# Side-chain swaps in a nanobody against UPF0102 protein CZ674_05215

The target is UPF0102 protein CZ674_05215 from Actinomycetota.

Target sequence: MKDRAQTGRIGEDLAAEHLERQGYQIIDRNWRCSLGELDIVAFAGGLTVAVEVKTRRSARFGPPLEAITEEKLARLRLLAVEWMRAHDRRGRIRLDAIGIELKPEGRARIQHVEAMS

Starting nanobody, numbered sequentially rather than by an antibody scheme: EVQLVESGGGLVQAGESLRLSCAASGSTSGINIMGWYRQPPGKQREGVAAITSEGYASYAESVKGRFAISKANAKNTVYLQMNSLRPEDTAVYYCKVRRAGRRYWGQGTQVTVSS

Here is the predicted structure of the unmutated complex.
């Protein structure tokens, strides 16, 4: 339990760096409102993207990163709309997911799923 | 408030190795991730590798298995060990850090790989 916050922070830092390597501009991180929290908001090619980051330590064997449930996806859509409203932005916002596996040898495996809705 | 100094660049032949270093100075507390980028001649800057303060590393696909990023225990210096260099690795290599929501870049160090 106590290592989950650290694991999440490591994963978010790696995800943000991954996005920057792919040409995204990081606009916001860990944005909170009454509906919950968005992990990362990024911009690329005229498009705003909200990114959900999931991180796991791969101690031995573990299940694949789970697909985001329809319930979670619905919440992420509401958060994305609220983020756009709060920042006086218009247009659509794409939802992406980034999965991070932290390997015992110190390598991080990154999986980026674009447009998960 | 963060200054980055890269060193270790130079001219080498294909197949040889180089080790780059990047020293961060100034207001360095709160640096959680450091990375290497490169700009090949006539191309856009691209990411090469990054390492967290906890030691987790990630790499661009084109350098996996050949390059290794590491950090000194003090968190203010990162290294990029570049093995089995190829002419396409020729670029200006830049160190980058993120601190307090801001990005800081070094001046760059030239790496040239001849055949």
């Amino acid at each position: 339990m106590k290592d989950r916050a650290q694991t999440g922070r490591i994963g978010e830092d790696l995800a943000a760096e991954h996005l920057e390597r792919q040409g995204y501009q990081i606009i916001d991180r860990n944005w909170r409102c009454s509906l919950g929290e968005l992990d990362i908001v990024a911009f690329a090619g005229g498009l705003t993207v909200a990114v959900e980051v999931k991180t796991r330590r791969s101690a031995r064997f573990g299940p694949p990163l789970e697909a985001i449930t329809e319930e979670k996806l619905a919440r992420l859509r509401l958060l994305a709309v609220e983020w756009m409203r709060a920042h006086d932005r218009r247009g659509r916002i794409r939802l992406d997911a980034i999965g991070i596996e932290l390997k015992p040898e110190g390598r991080a495996r990154i999986q980026h799923v674009e447009a998960m809705s | 408030e963060v200054q980055l100094v890269e060193s270790g660049g130079g001219l080498v032949q294909a197949g040889e190795s180089l080790r780059l270093s990047c020293a961060a100075s100034g207001s360095t507390s709160g640096i959680n991730i450091m990375g290497w980028y490169r700009q090949p001649p006539g191309k856009q800057r691209e990411g090469v590798a990054a390492i967290t303060s906890e030691g987790y590393a990630s790499y661009a696909e084109s350098v996996k298995g050949r390059f290794a990023i590491s950090k000194a225990n003090a968190k203010n210096t990162v290294y990029l060990q570049m093995n089995s260099l190829r002419p396409e690795d020729t670029a200006v290599y830049y160190c980058k850090v993120r601190r307090a929501g801001r990005r800081y870049w070094g001046q760059g160090t030239q790496v040239t790989v001849s055949s």

Every structure and change in binding here is a computed prediction, unconfirmed by measurement.

1. Q: In CDR1, the binder's Ile33 rests against the target's Asp13, Leu14 and Glu17. Should I prioritize I33K when choosing which binders to make? A: No, deprioritize it; predicted binding falls far below that of the starting design, which remains the running best. The variant yields no reliable model of the complex. Lysine might seem suited to the acidic neighbors, but this spot probably needs a nonpolar side chain, and burying a charge beside the target's Leu14 would be costly.

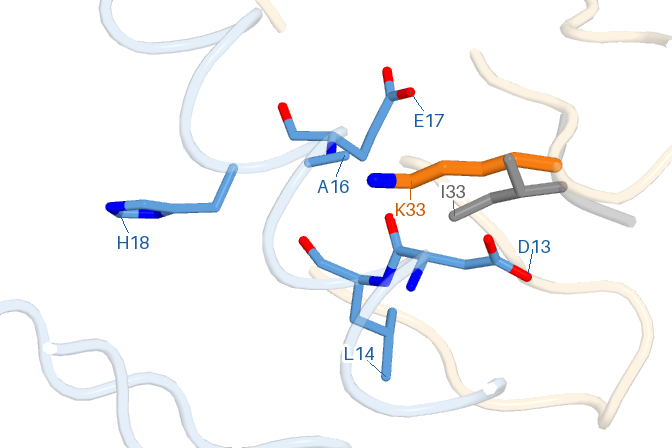
I33K laid onto the earlier design's pose near the target's Asp13, Leu14 and Glu17, with the old side chain gray, the new one orange and target residues blue. Only one of the repeated predictions is pictured each time, with dashes for its possible hydrogen bonds; a bond that most other predictions lack is treated as absent in the text.

2. Q: The binder's Arg98, in CDR3, forms a salt bridge with the target's Glu20. Evaluate R98I: better binder, worse binder, or equivalent? A: A worse binder, by prediction. Isoleucine only grazes the target's Glu17 and Glu20. Elsewhere, the binder's Ile33 loses touch with target Leu14, and its Tyr59 with target Arg107. The likely cost is the lost charge pairing, which a hydrocarbon side chain cannot replace.

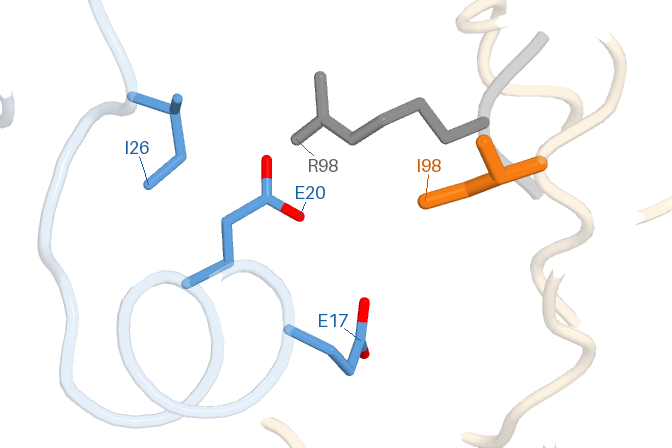
R98I beside the target's Glu17, Glu20 and Ile26.

3. Q: In CDR2, the binder's Glu54 leans on the target's Ile10. Is it true that E54W would leave binding unaffected? A: No, binding is expected to drop steeply, and no dependable docked arrangement emerges. Tryptophan could in principle cover an isoleucine well, but its rigid rings may not fit against this helix. Removing a negative charge near the target's Arg9 may also hurt.

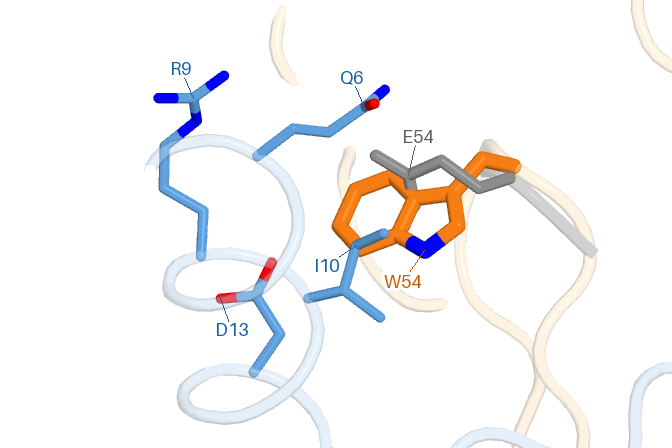
E54W laid onto the earlier design's pose, with the target's Gln6, Arg9, Ile10 and Asp13.

4. Q: The binder's Thr52, also in CDR2, touches the target's Leu14. Say whether T52V raises binding. A: It doesn't; predicted binding is about flat, so threonine stays. Valine contacts the target's Ile10 as well as Leu14, and the binder's Glu54 gains a hydrogen bond to target Gln6, without a net benefit. Valine and threonine have nearly the same shape, which suggests that size matters more here than the hydroxyl.

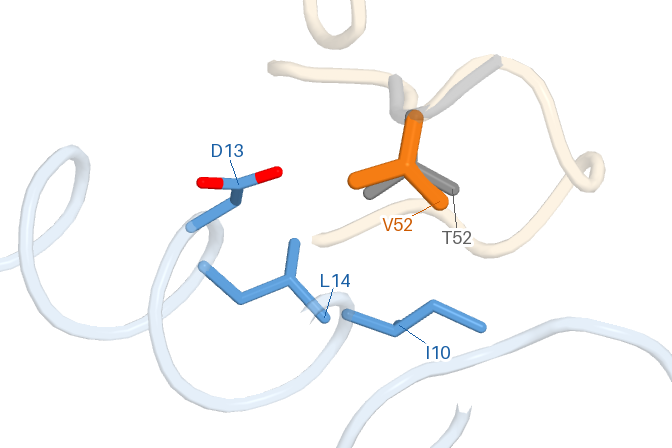
T52V with the target's Ile10, Asp13 and Leu14.

5. Q: The backbone of the binder's Ala57, in CDR2, hydrogen-bonds to the backbone of the target's Gly106 and Ala108. Should A57I be a priority? A: No, deprioritize it; modelled binding falls. The backbone pairing survives, but isoleucine adds no packing, and the binder's Arg98 now lies close to the like-charged target Arg29. That repulsion may contribute, although the local contacts do not explain the loss.

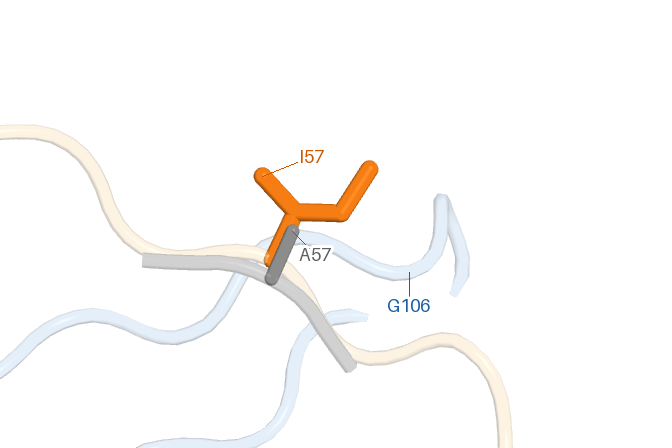
A57I next to the target's Gly106.

6. Q: The same Ala57 holds the target's strand through its backbone alone. Evaluate A57Y: better, worse, or equivalent? A: A better binder in the prediction, and this variant becomes the running best. Tyrosine keeps the backbone bonds and lies against the target's Gly106 and Arg107, while the binder's Tyr59 gives up its contact with that arginine. A flat ring plausibly covers the exposed glycine backbone and the neighboring arginine in a way that branched isoleucine cannot.

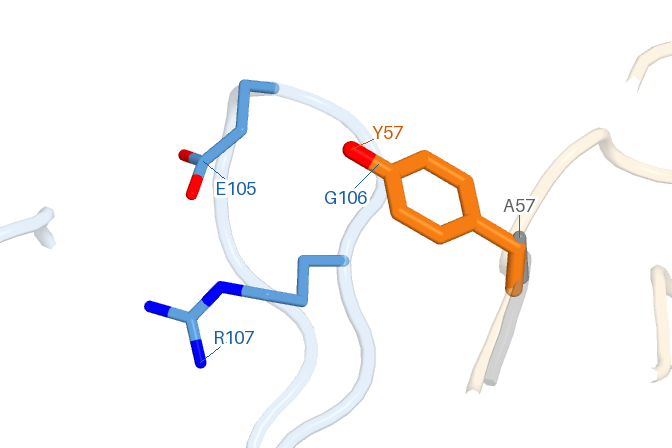
A57Y alongside the target's Glu105, Gly106 and Arg107.

7. Q: In the running best, the binder's Arg98 still pairs with the target's Glu20. Is it true that R98M would leave binding unaffected? A: No, computed binding drops. Methionine makes only glancing contact with the target's Glu17 and Glu20. It is long and flexible like arginine yet shares isoleucine's fate, so the positive charge appears to be what this position needs.

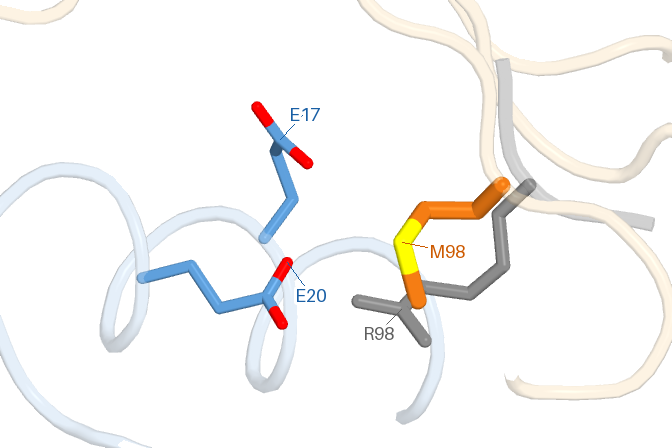
R98M facing the target's Glu17 and Glu20.

8. Q: The binder's Tyr57 pairs with the target's backbone and covers its Gly106 and Arg107. Say whether Y57N raises binding. A: It doesn't; it lowers predicted binding. Asparagine preserves the backbone bonds to the target's Gly106 and Ala108 but loses the side-chain packing. This supports the inference that tyrosine's advantage comes from the surface its ring covers.

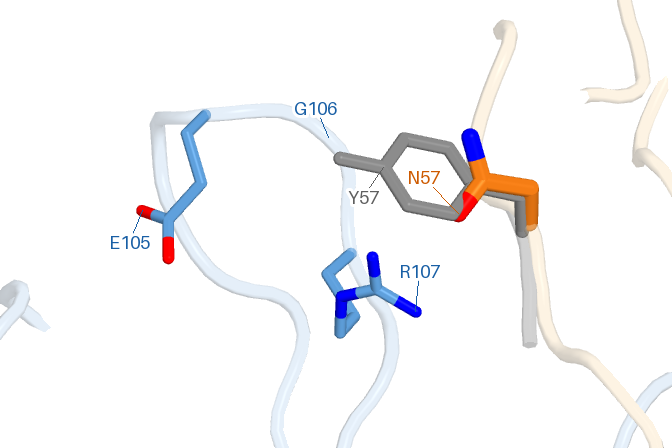
Y57N with the target's Glu105, Gly106 and Arg107.

9. Q: The binder's Thr52 sits against the target's Leu14. Should I prioritize T52W? A: No; expected binding falls sharply, and the variant cannot be placed on the target with confidence. Valine was tolerated, so nonpolar character is unlikely to be the trouble. More probably, the gap between CDR2 and the target helix is too narrow for tryptophan.

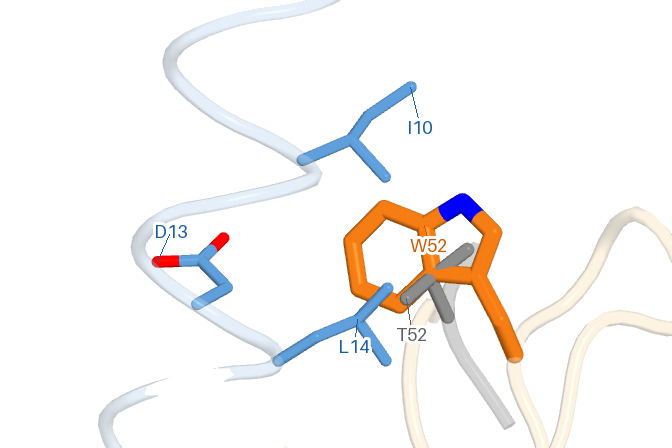
T52W near the target's Ile10, Asp13 and Leu14.

10. Q: In CDR2, the binder's Tyr56 nestles among the target's Ile10, Leu102 and Gly106 and hydrogen-bonds to target Arg57. Evaluate Y56A: better, worse, or equivalent? A: A much worse binder, as modelled. Alanine scarcely reaches the target's Ile10, Leu14, Leu102 and Gly106, and the hydrogen bond is gone. The binder's Asn32 picks up packing and a hydrogen bond with target Asp13, which does not compensate. Removing the ring probably leaves a largely hydrophobic pocket empty.

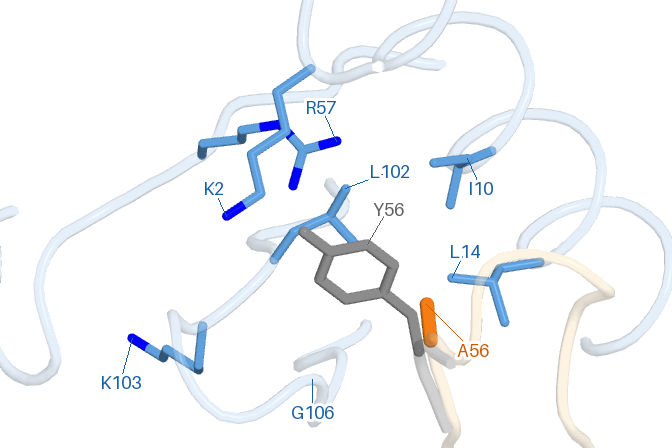
Y56A among the target's Ile10, Leu14, Arg57, Leu102 and Gly106.

11. Q: The binder's Ile33 now touches the target's Leu14 and Glu17, its Tyr56 occupies the pocket just described, and its Ser58, in CDR2, hydrogen-bonds to target Arg21. Is it true that I33L/Y56F/S58M would leave binding unaffected? A: No, predicted binding rises, and all three swaps enter the running best. Leu33 touches only the target's Glu17. Phe56 retains the pocket contacts and packs against target Arg57 in place of the hydrogen bond. Met58 trades serine's hydrogen bond for packing across the target's Glu17, His18, Arg21 and Ile110. The binder's Tyr37 stops packing against target Arg21, while its Arg98 gains contact with target Ala16 and a salt bridge to Glu17, but nears the positive Arg29. Broader nonpolar coverage may explain the gain, though no single swap can be credited.

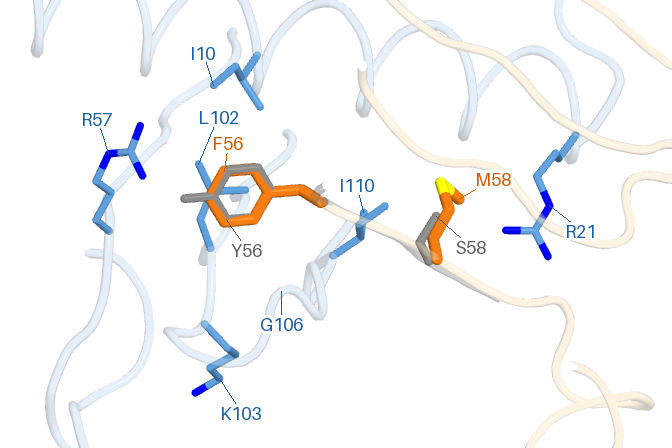
Y56F/S58M with the target's Ile10, Arg21, Arg57, Leu102, Gly106 and Ile110.

12. Q: The binder's Tyr57 still lies over the target's Gly106 and Arg107. Say whether Y57V raises binding. A: It doesn't; computed binding declines. Valine keeps the backbone bonds and touches target Arg107, but no longer covers Gly106. The binder's Phe56 loses contact with target Arg57 and its Arg98 with target Ala16, although its Tyr37 regains target Arg21. Again, a branched side chain seems a poor substitute for a flat ring.

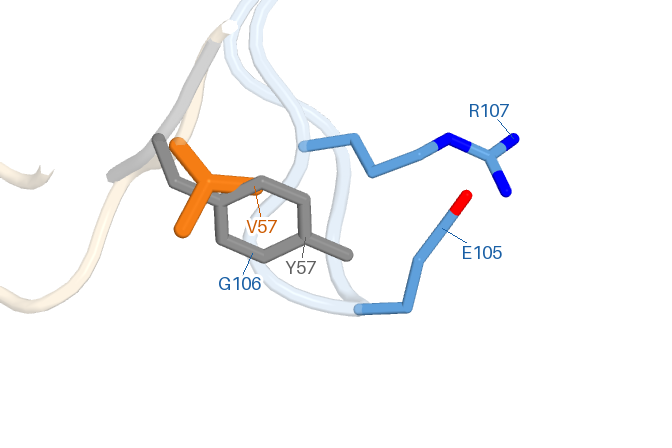
Y57V beside the target's Glu105, Gly106 and Arg107.

13. Q: In CDR3, the binder's Arg103 both packs against the target's Glu20 and forms a salt bridge with it. Should I prioritize R103K? A: There is no particular reason to; predicted binding is essentially unchanged, and arginine stays. Lysine loses the packing but keeps the salt bridge, so either positive side chain appears to serve.

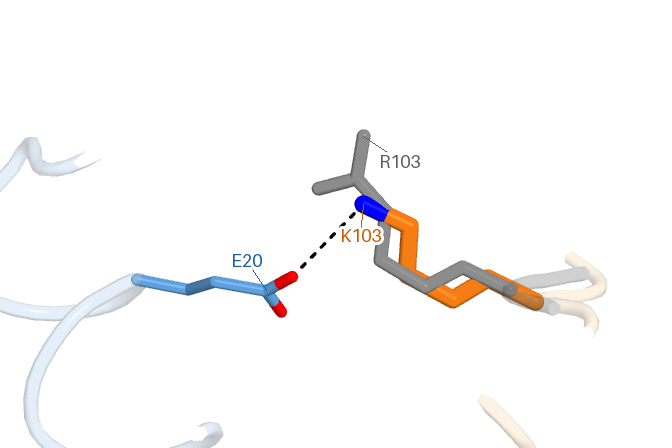
R103K opposite the target's Glu20.

14. Q: The binder's Asn32, in CDR1, rests against the target's Asp13. Evaluate N32R: better, worse, or equivalent? A: A better binder by prediction, and the new running best. Arginine forms a salt bridge with the target's Asp13 and packs against both it and Arg9. The binder's Leu33 now reaches target Asp13 and Leu14, while its Arg98 moves away from target Ala16, Glu17 and Arg29. The new charge pair and closer CDR1 fit apparently outweigh placing Arg32 near the target's positive Arg9 and Arg29.

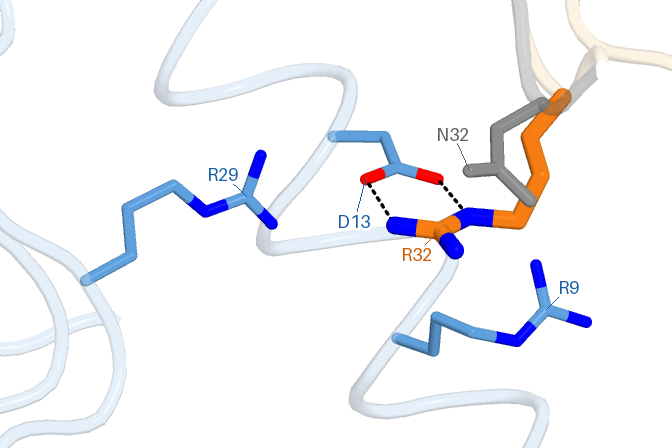
N32R among the target's Arg9, Asp13 and Arg29.

15. Q: The binder's Arg32 pairs with the target's Asp13, close to target Arg9 and Arg29. Is it true that R32S would leave binding unaffected? A: No, modelled binding drops. Serine offers just a hydrogen bond to target Asp13, and the binder's Leu33 loses target Asp13 and Leu14. The binder's Arg98 returns to its salt bridge with target Glu17, near Arg29. Much of the previous change is thus undone, suggesting that a short, neutral side chain cannot replace arginine's reach and charge.

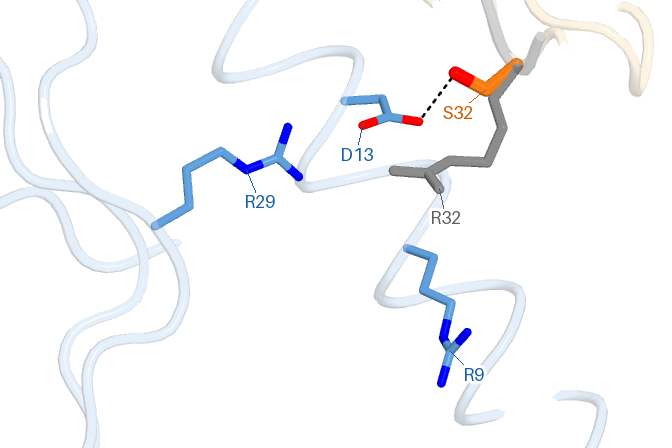
R32S with the target's Arg9, Asp13 and Arg29.

16. Q: The binder's Phe56 contacts the target's Ile10, Arg57, Leu102 and Gly106. Say whether F56V raises binding. A: It doesn't; it lowers expected binding. Valine touches the target's Ile10, Leu14 and Ala108 but loses Arg57, Leu102 and Gly106. The binder's Met58 also slips off target Glu17 and His18. Together with the alanine variant, this implies that being nonpolar is not enough and that the pocket needs a ring's bulk.

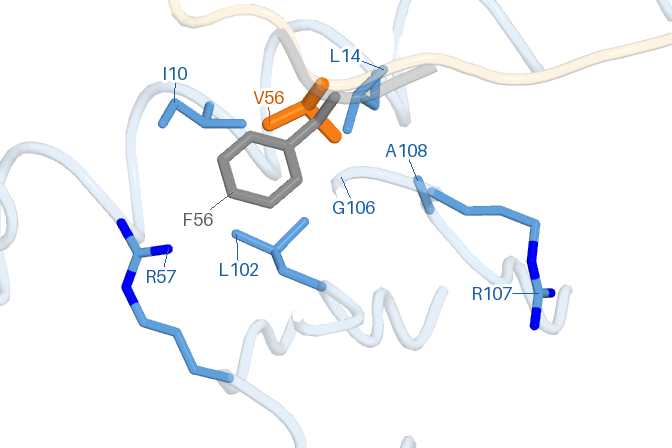
F56V amid the target's Ile10, Leu14, Arg57, Leu102, Gly106 and Ala108.

17. Q: The binder's Thr52 remains in contact with the target's Leu14. Should I prioritize T52Y? A: No, deprioritize it; predicted binding falls a long way, with no trustworthy model of the complex. Tyrosine fares like tryptophan, whereas valine was neutral, which points to crowding against the target helix.

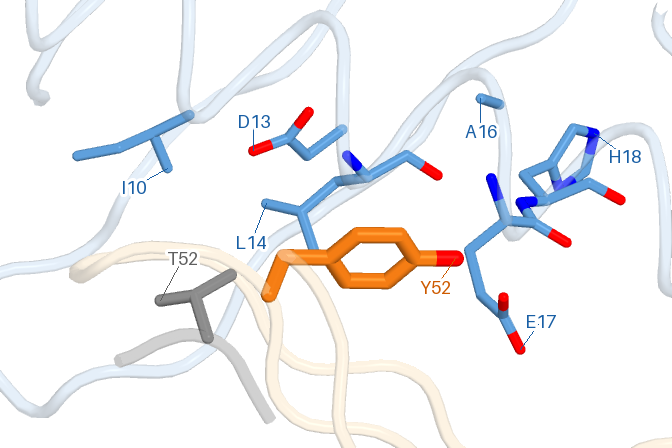
T52Y laid onto the earlier design's pose near the target's Ile10, Asp13, Leu14 and Glu17.

The best design overall is the variant from question 14, which carries N32R/I33L/Y56F/A57Y/S58M. It is predicted to bind far better than the starting nanobody, and its interface is modelled with confidence.

Final sequence: EVQLVESGGGLVQAGESLRLSCAASGSTSGIRLMGWYRQPPGKQREGVAAITSEGFYMYAESVKGRFAISKANAKNTVYLQMNSLRPEDTAVYYCKVRRAGRRYWGQGTQVTVSS

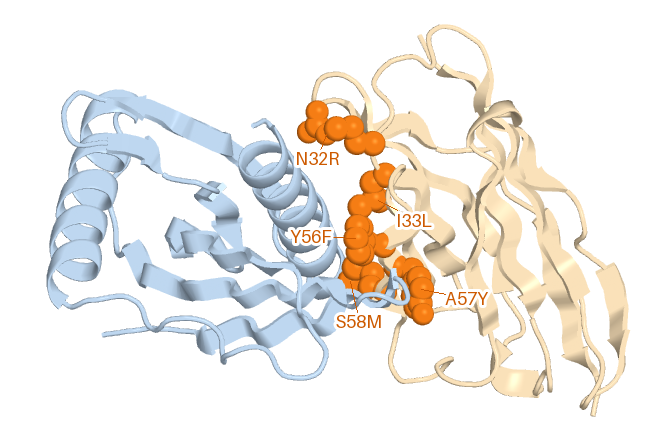
The whole final complex, with the target pale blue, the binder pale orange and the side chains that differ from the start as orange spheres.

Against this target, the predictions favor aromatic rings at binder positions 56 and 57. The first fills the pocket formed by the target's Ile10, Arg57, Leu102 and Gly106. The second, a tyrosine, covers target Gly106 and Arg107 while its backbone pairs with the target's strand. Leucine at binder position 33 and methionine at 58 fit the neighboring helix, though they were tested only together with Phe56.

The predictions also favor positive charge opposite that helix's acidic residues: binder Arg32 for target Asp13, and binder Arg98 for target Glu20, with arginine and lysine about equal at binder position 103. The binder's Tyr37, Ala50 and Lys96 meet target Glu17 in both the starting and final models, but were never varied. Binder position 52 appears to need a small side chain such as threonine or valine, and Glu54 is worth keeping, as it pairs with target Arg9 in the final model. The binder changes to avoid, on these predictions, are large rings at 52, tryptophan at 54, lysine at 33, smaller nonaromatic side chains at 56 or 57, and loss of the positive charge at 32 or 98.